# Binder edits against a Gnk2-homologous domain

The target is a Gnk2-homologous domain-containing protein from Fagaceae.

Target sequence: MGDLSYKTPPSGFSFSSVGVKQYQTYGLALCRADVTDIDCGACVIEASSKIRKYCPNNKGAITWYENSQVKYSPSNFFGQIDKQNVIYAWSNQNVSDPTSFNPKVRKLLKELANQASENPKMYMTGTLKLDESRNLYGLVQCTRDLSGIDCNKCLHDAIKRQSDCCDGKQGGRVMTGSCNFRYDISTFFHA

Starting binder: MRVDITLRNGSGLRLELPDGVRVFIEVPPDALRNPDILVTLTDSPAPVEVNRRNVVRVRRVRRRR

Folding the sequences together gives this model.
Amino acid sequence: MGDLSYKTPPSGFSFSSVGVKQYQTYGLALCRADVTDIDCGACVIEASSKIRKYCPNNKGAITWYENSQVKYSPSNFFGQIDKQNVIYAWSNQNVSDPTSFNPKVRKLLKELANQASENPKMYMTGTLKLDESRNLYGLVQCTRDLSGIDCNKCLHDAIKRQSDCCDGKQGGRVMTGSCNFRYDISTFFHA
Amino acid sequence: MRVDITLRNGSGLRLELPDGVRVFIEVPPDALRNPDILVTLTDSPAPVEVNRRNVVRVRRVRRRR
């Protein structure tokens, strides 16, 4: 599974399997689309090292790191939406206008989800003007083992979860084993 | 299972994960960075391990059906 650290940086995503029969292991790695090959490789190396340290018996593991996501399992999960693992994160700051703000977050993220599901990299960023002085920034991404239809479904289901964590917050993220989004009123991605 | 985490800067984290996983969370000192999260499968329930340096509260909520 160390080969993911070499395979992932060129395109930001790779998956592979090693072993035979009951010793088979399936793994994938995804980097944020806006990070360098060097940062991607370093993050995947660190994540893989932590998995080996804490999961030595060929059991499944998932990491969500700042610049990468790595998943291993003895079961073939490729092409399947991960509905069992969800991480929510939100900022400490509220907006003053949540009734106007929250629908705009959903609008931007849904537009990005539709675009990303048709993009070969399954990744999209965008900006929506909130008013004269404020912008809303969004990012969505899927692991590229998914079909376009399943990427779209994963992202739209994740966006529905915004009301569970993040309504009225200046920034929020939802991350699953298969897709993620982030929004913020401050920029957080490289153009 | 559900784990709610409040950071010192007032931001929050929620994990919704299957039962029977072990969770390690390394919360960065920089309030603008997201925490590093490792989830491993295990055969039995295990505690959530969190670097407490930047954390105010960790709350484990049992899932009802």

All structures and binding outcomes here are computer predictions, not measurements.

## The binder's strands

The first mutant has methionine in place of the binder's Leu17, which rests against target Asn85. Predicted binding is essentially unchanged. The methionine reaches target Trp64 and Ile87, while binder Leu15 loses Ile87, so one hydrophobic contact may simply replace another.

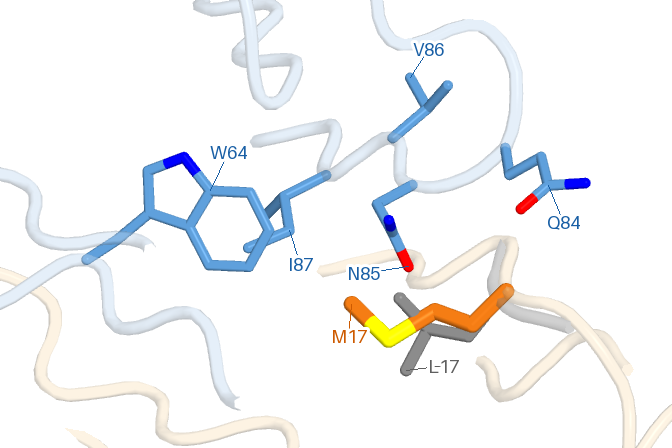
Methionine in place of Leu17 near target Trp64, Asn85 and Ile87, with the old side chain gray, the new one orange and the target's residues blue. Dashes in these pictures mark polar contacts in a single prediction; the text counts only contacts that most of the models share.

Next comes isoleucine in place of binder Leu38, which lies against target Tyr54 and Thr63. The prediction holds level. Isoleucine keeps Tyr54 and trades Thr63 for Lys50, suggesting that either branched hydrocarbon can cover this patch beside the target's helix.

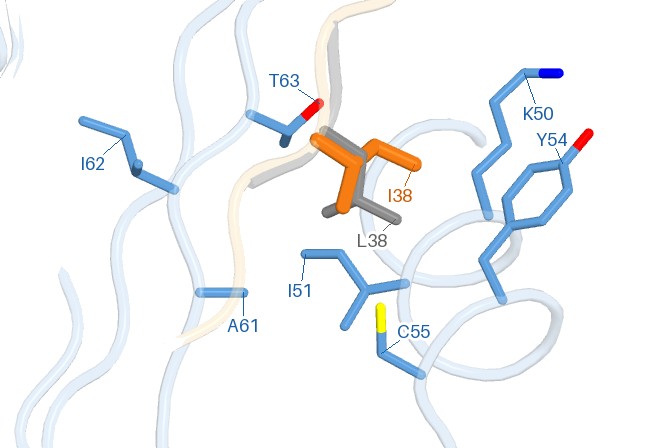
Isoleucine in place of Leu38, with target Lys50, Tyr54 and Thr63.

Binder Arg14 pairs its backbone with target Tyr88, lies against Tyr88 and Trp90, and hydrogen-bonds to the backbone of Asp164. Methionine in its place brings a large predicted loss. The mutant cannot be placed on the target with confidence, so its contacts are unknown. Methionine can lie along aromatic rings but lacks arginine's charged, hydrogen-bonding tip, which may be what anchors this strand.

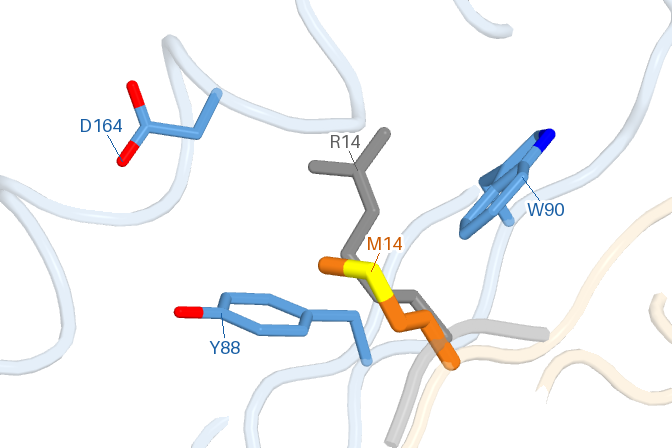
Methionine in place of Arg14, with target Tyr88, Trp90 and Asp164.

Lysine in place of binder Arg22, which only grazes target Tyr54, makes no real difference to predicted binding. The lysine finds no lasting contact, and the swap probably passes because it preserves the charge at a peripheral site.

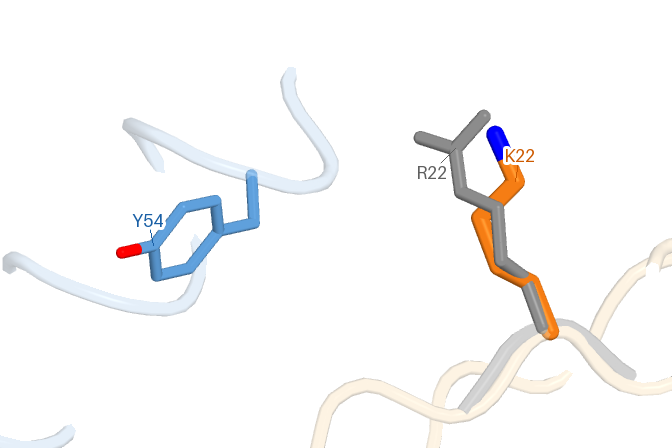
Lysine in place of Arg22, near target Tyr54.

Another mutant puts glutamine in place of binder Glu16, which pairs backbones with target Val86, touches and hydrogen-bonds to Tyr88, and forms a salt bridge with Arg161. There is neither a predicted gain nor a loss. Only the backbone pairing survives, so the salt bridge appears dispensable, at least with a similar polar residue here.

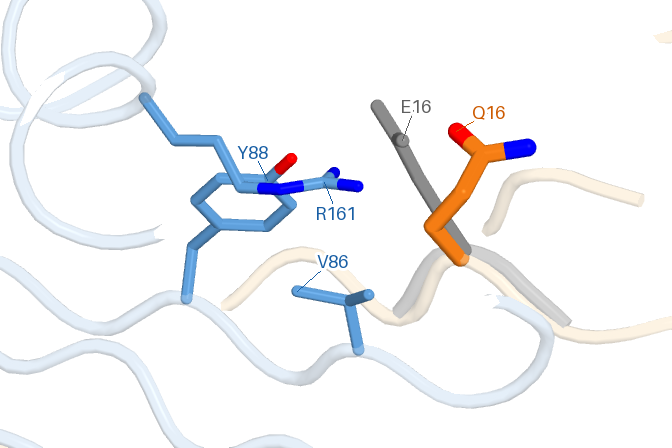
Glutamine in place of Glu16, with target Val86, Tyr88 and Arg161.

## Around the target's Lys50 and Tyr54

Binder Asp36 touches target Tyr65 and sits close to the like charge of Glu46. With tyrosine in its place, the result is a predicted gain, and this mutant becomes the working design. The ring meets target Lys50 and Tyr65, while binder Ile37 adds a backbone hydrogen bond to Thr63 and binder Leu38 reaches Ile51. Relief of charge repulsion is a likely cause, perhaps helped by closer packing.

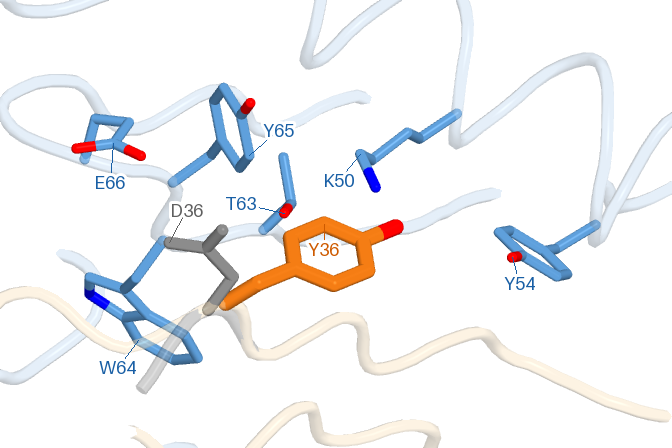
Tyrosine in place of Asp36, with target Lys50, Trp64 and Tyr65.

On this working design, lysine in place of binder Glu26 reverses the charge of a residue salt-bridged to target Lys50. Predicted binding stays about where it was. The lysine makes no persistent contact, so the bridge probably contributes little, as is common for ion pairs exposed to water.

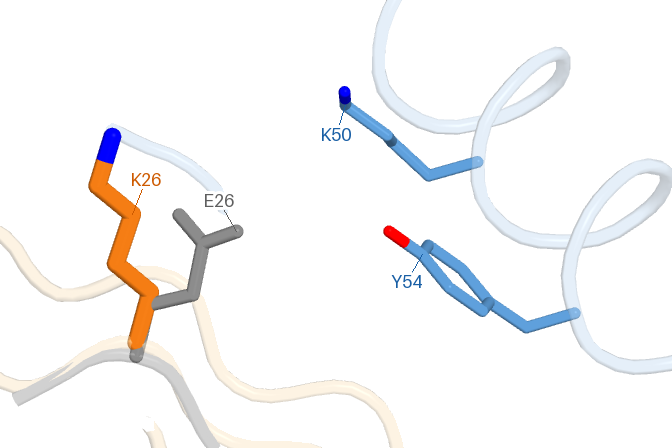
Lysine in place of Glu26, with target Lys50 and Tyr54.

Phenylalanine is then tried in place of binder Arg22, which now has no stable contact with the target. A predicted loss follows. The ring merely brushes target Tyr54 and Cys55, and binder Asp43 loses its salt bridge to Lys59 as nearby contacts rearrange. Since lysine is tolerated, this site may prefer a flexible, charged residue.

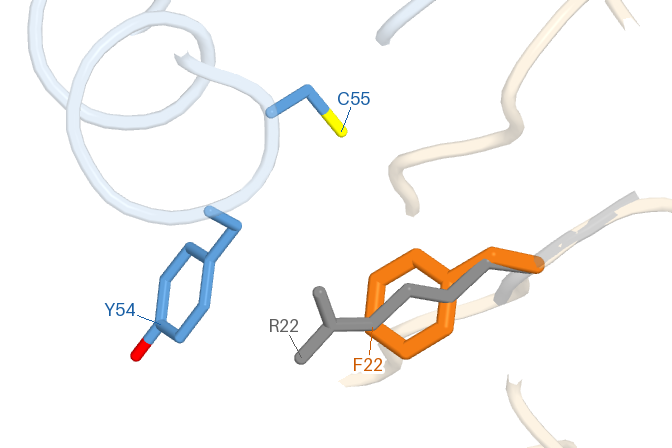
Phenylalanine in place of Arg22, with target Tyr54 and Cys55.

## The strand facing the target's Tyr88

The next edit is methionine in place of binder Glu16, the partner of target Val86, Tyr88 and Arg161. It gives a predicted loss. Methionine keeps the backbone pairing and touches Tyr88, but has no polar side-chain bonds, and the distant bridge from binder Asp43 to target Lys59 disappears. Glutamine also gives up the local bonds, at no cost, so a nonpolar group in these polar surroundings may be the problem.

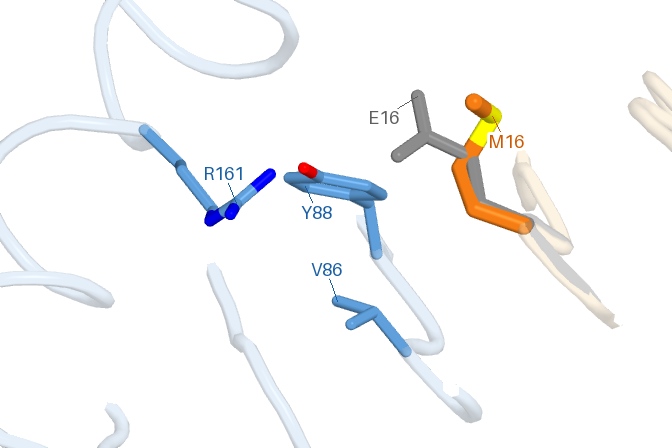
Methionine in place of Glu16, with target Val86, Tyr88 and Arg161.

## The binder's loop around Leu32

Arginine in place of binder Ala31, which lightly touches target Ala89 and Trp90, leads to a predicted loss. The arginine settles on no partner, and its neighbor Leu32 comes away from target Ala89, Trp90 and Ser91. The longer side chain seems to unseat the loop.

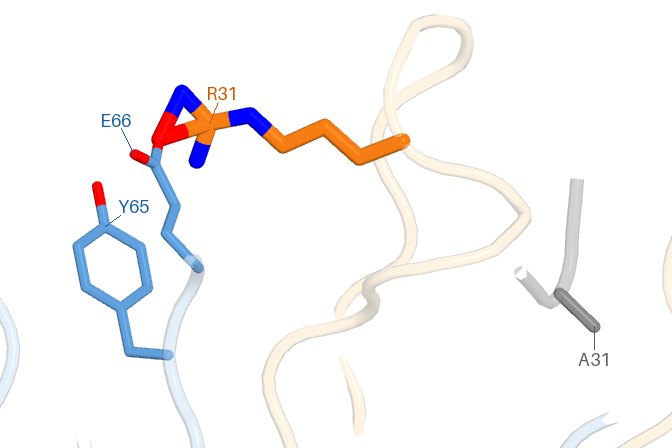
Arginine in place of Ala31, with the old binder laid onto the new pose near target Tyr65 and Glu66.

Binder Pro35 skims target Trp64, Tyr65, Glu66, Arg173 and Met175. The mutant with leucine in its place shows a predicted loss. Leucine pairs its backbone with target Glu66, but binder Ile37 loses its bond to Thr63, and binder Asp43 its bridge to Lys59. Proline's rigidity may set up the strand that follows.

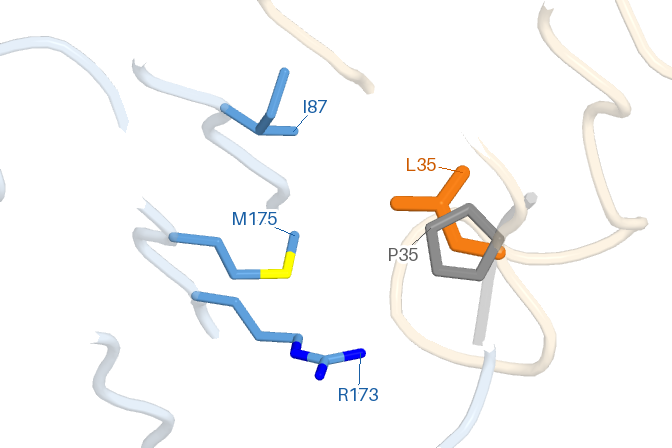
Leucine in place of Pro35, with target Ile87, Arg173 and Met175.

Binder Asn34 rests on target Glu66 and hydrogen-bonds to Asn67 and Arg173. Putting phenylalanine in its place costs predicted binding. The ring still touches Glu66 but cannot replace the amide's hydrogen bonds, which likely accounts for the loss.

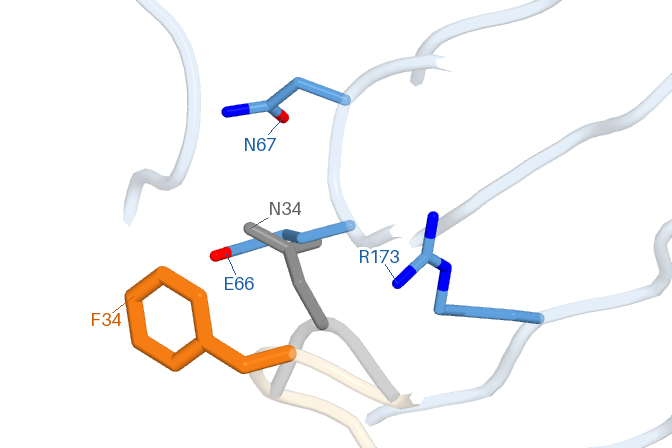
Phenylalanine in place of Asn34, with target Glu66, Asn67 and Arg173.

Phenylalanine also goes in place of binder Asp30, which makes only glancing contact with target Asn92. The predicted loss is large. The ring reaches target Ser91, but binder Leu32 leaves Ala89 and Trp90, and binder Ser11 leaves Asn92. Aspartate may help shape the loop, which would explain why a residue with so little contact matters.

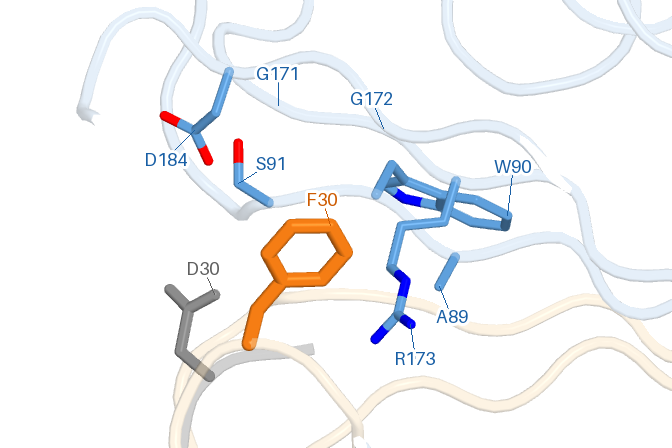
Phenylalanine in place of Asp30, with target Ala89, Trp90 and Ser91.

With tyrosine in place of binder Ala31, at the fringe of target Ala89 and Trp90, the outcome is a predicted loss. Tyrosine covers target Ala89, Trp90 and Ser91, just the residues that binder Leu32 gives up. Arginine displaces Leu32 too, so position 31 probably needs to stay small.

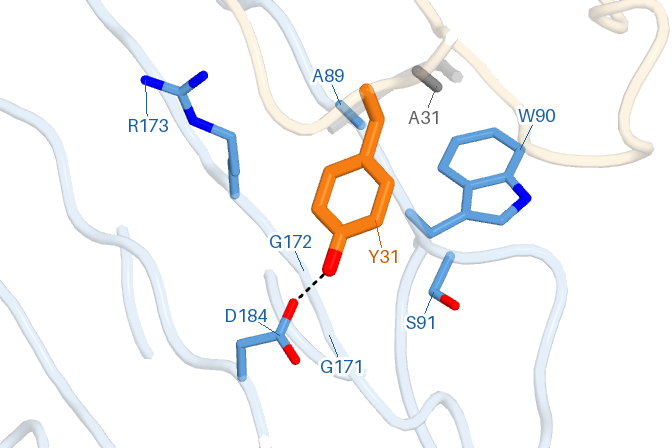
Tyrosine in place of Ala31, with target Ala89, Trp90 and Ser91.

## The strand from Tyr36 to Leu41

Binder Leu41 lies against target Gly60 and pairs backbones with it. Glutamate in its place yields a predicted gain, and the edit joins Tyr36 in the working design. Glutamate keeps the pairing, adds a side-chain hydrogen bond to the Gly60 backbone and rests against target Lys59. An acid plausibly suits this positively charged loop better than leucine does, although no salt bridge from it is seen.

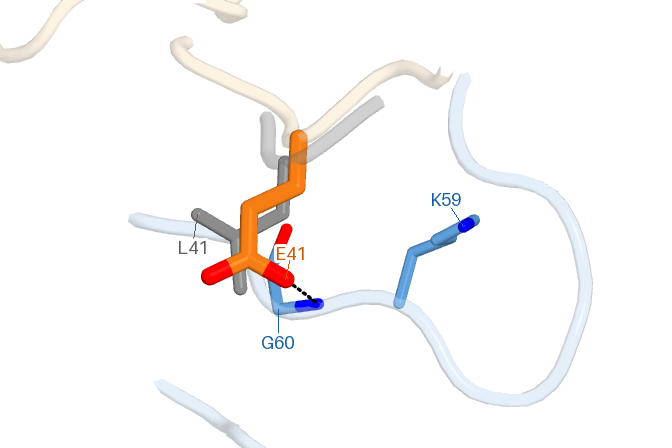
Glutamate in place of Leu41, with target Lys59 and Gly60.

Binder Ile37 makes backbone hydrogen bonds to target Thr63 and Trp64 and nestles against Trp64 and Ile87. Tryptophan in its place produces a predicted loss. It has only faint contact with Thr63 and Trp64, and binder Glu41 loses its added contacts farther along. The indole is probably too bulky to let the strands close together.

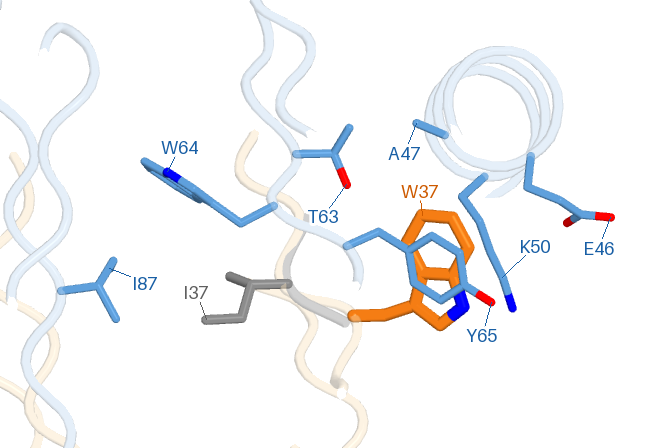
Tryptophan in place of Ile37, with target Thr63, Trp64 and Ile87.

## The binder's position 57

Alanine in place of binder Arg57, which has no regular contact with the target, leaves the prediction much the same. The alanine makes none either, consistent with a position outside the interface.

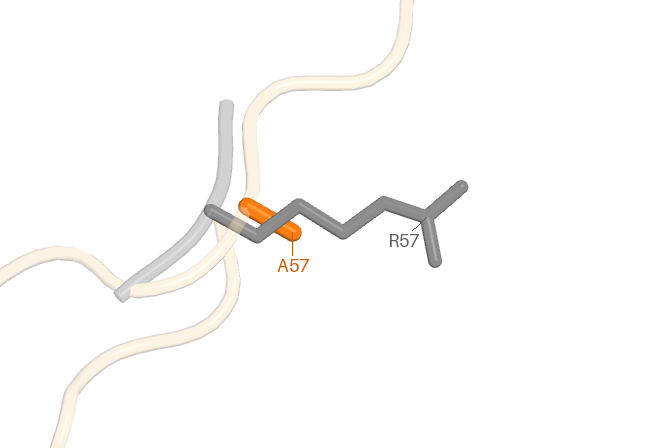
Alanine in place of Arg57, with no target residue close enough to draw.

## Beside the target's Tyr65

Binder Tyr36 now rests on target Tyr65. Lysine in its place gives comparable predicted binding, and the working design keeps tyrosine. Lysine holds on to Tyr65 and forms a salt bridge with target Glu46, although binder Asn34, Pro35 and Ile37 give up some contacts. That such different residues both serve suggests the earlier gain comes largely from removing aspartate.

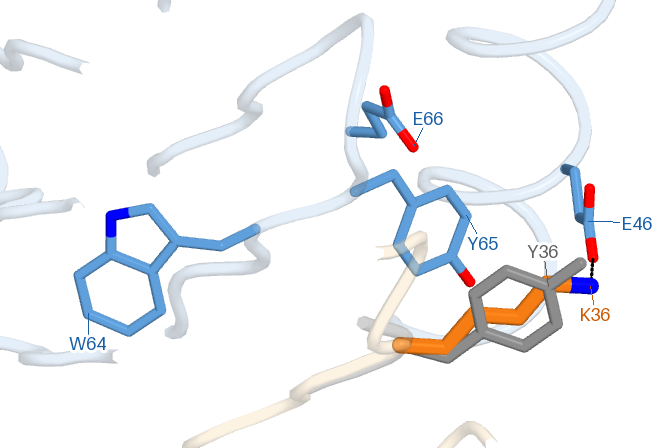
Lysine in place of Tyr36, with target Glu46 and Tyr65.

## What the target wants from a binder

The best design carries tyrosine in place of Asp36 and glutamate in place of Leu41. It shows a large predicted gain over the start, with a confidently modelled interface.

Final binder: MRVDITLRNGSGLRLELPDGVRVFIEVPPDALRNPYILVTETDSPAPVEVNRRNVVRVRRVRRRR

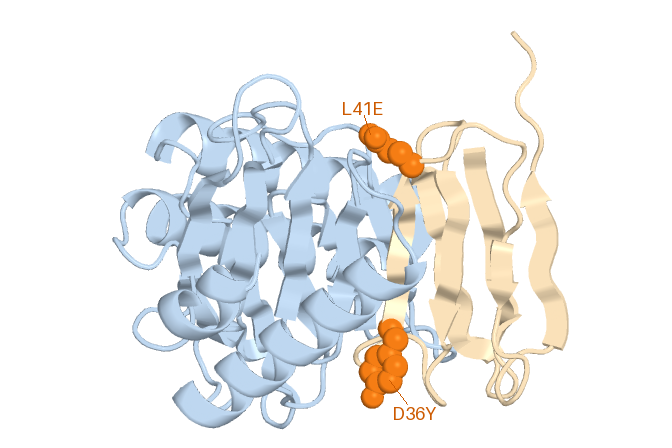
The whole final complex, with the target pale blue, the binder pale orange and the side chains that differ from the start as orange spheres.

The predictions favor two binder strands paired with the target's backbone: Gly12, Arg14 and Glu16 along target Trp90, Tyr88 and Val86, and Ile37, Val39 and Glu41 along target Trp64, Ile62 and Gly60. On the binder, they favor arginine at 14, a polar residue at 16, compact hydrophobic residues at 37 and 38, and glutamate at 41. Position 36 accepts tyrosine or lysine, with aspartate best avoided near target Glu46.

The binder's loop fares best left intact, with Asp30, a small residue at 31, Leu32 seated against target Ala89, Trp90 and Ser91, hydrogen-bonding Asn34 and rigid Pro35. Binder positions 17, 26 and 57 tolerate the edits tried, and 22 accepts either arginine or lysine. Added bulk is the recurring hazard: aromatic rings at 22, 30, 31, 34 and 37 all bring predicted losses, even where the ring gains contacts of its own.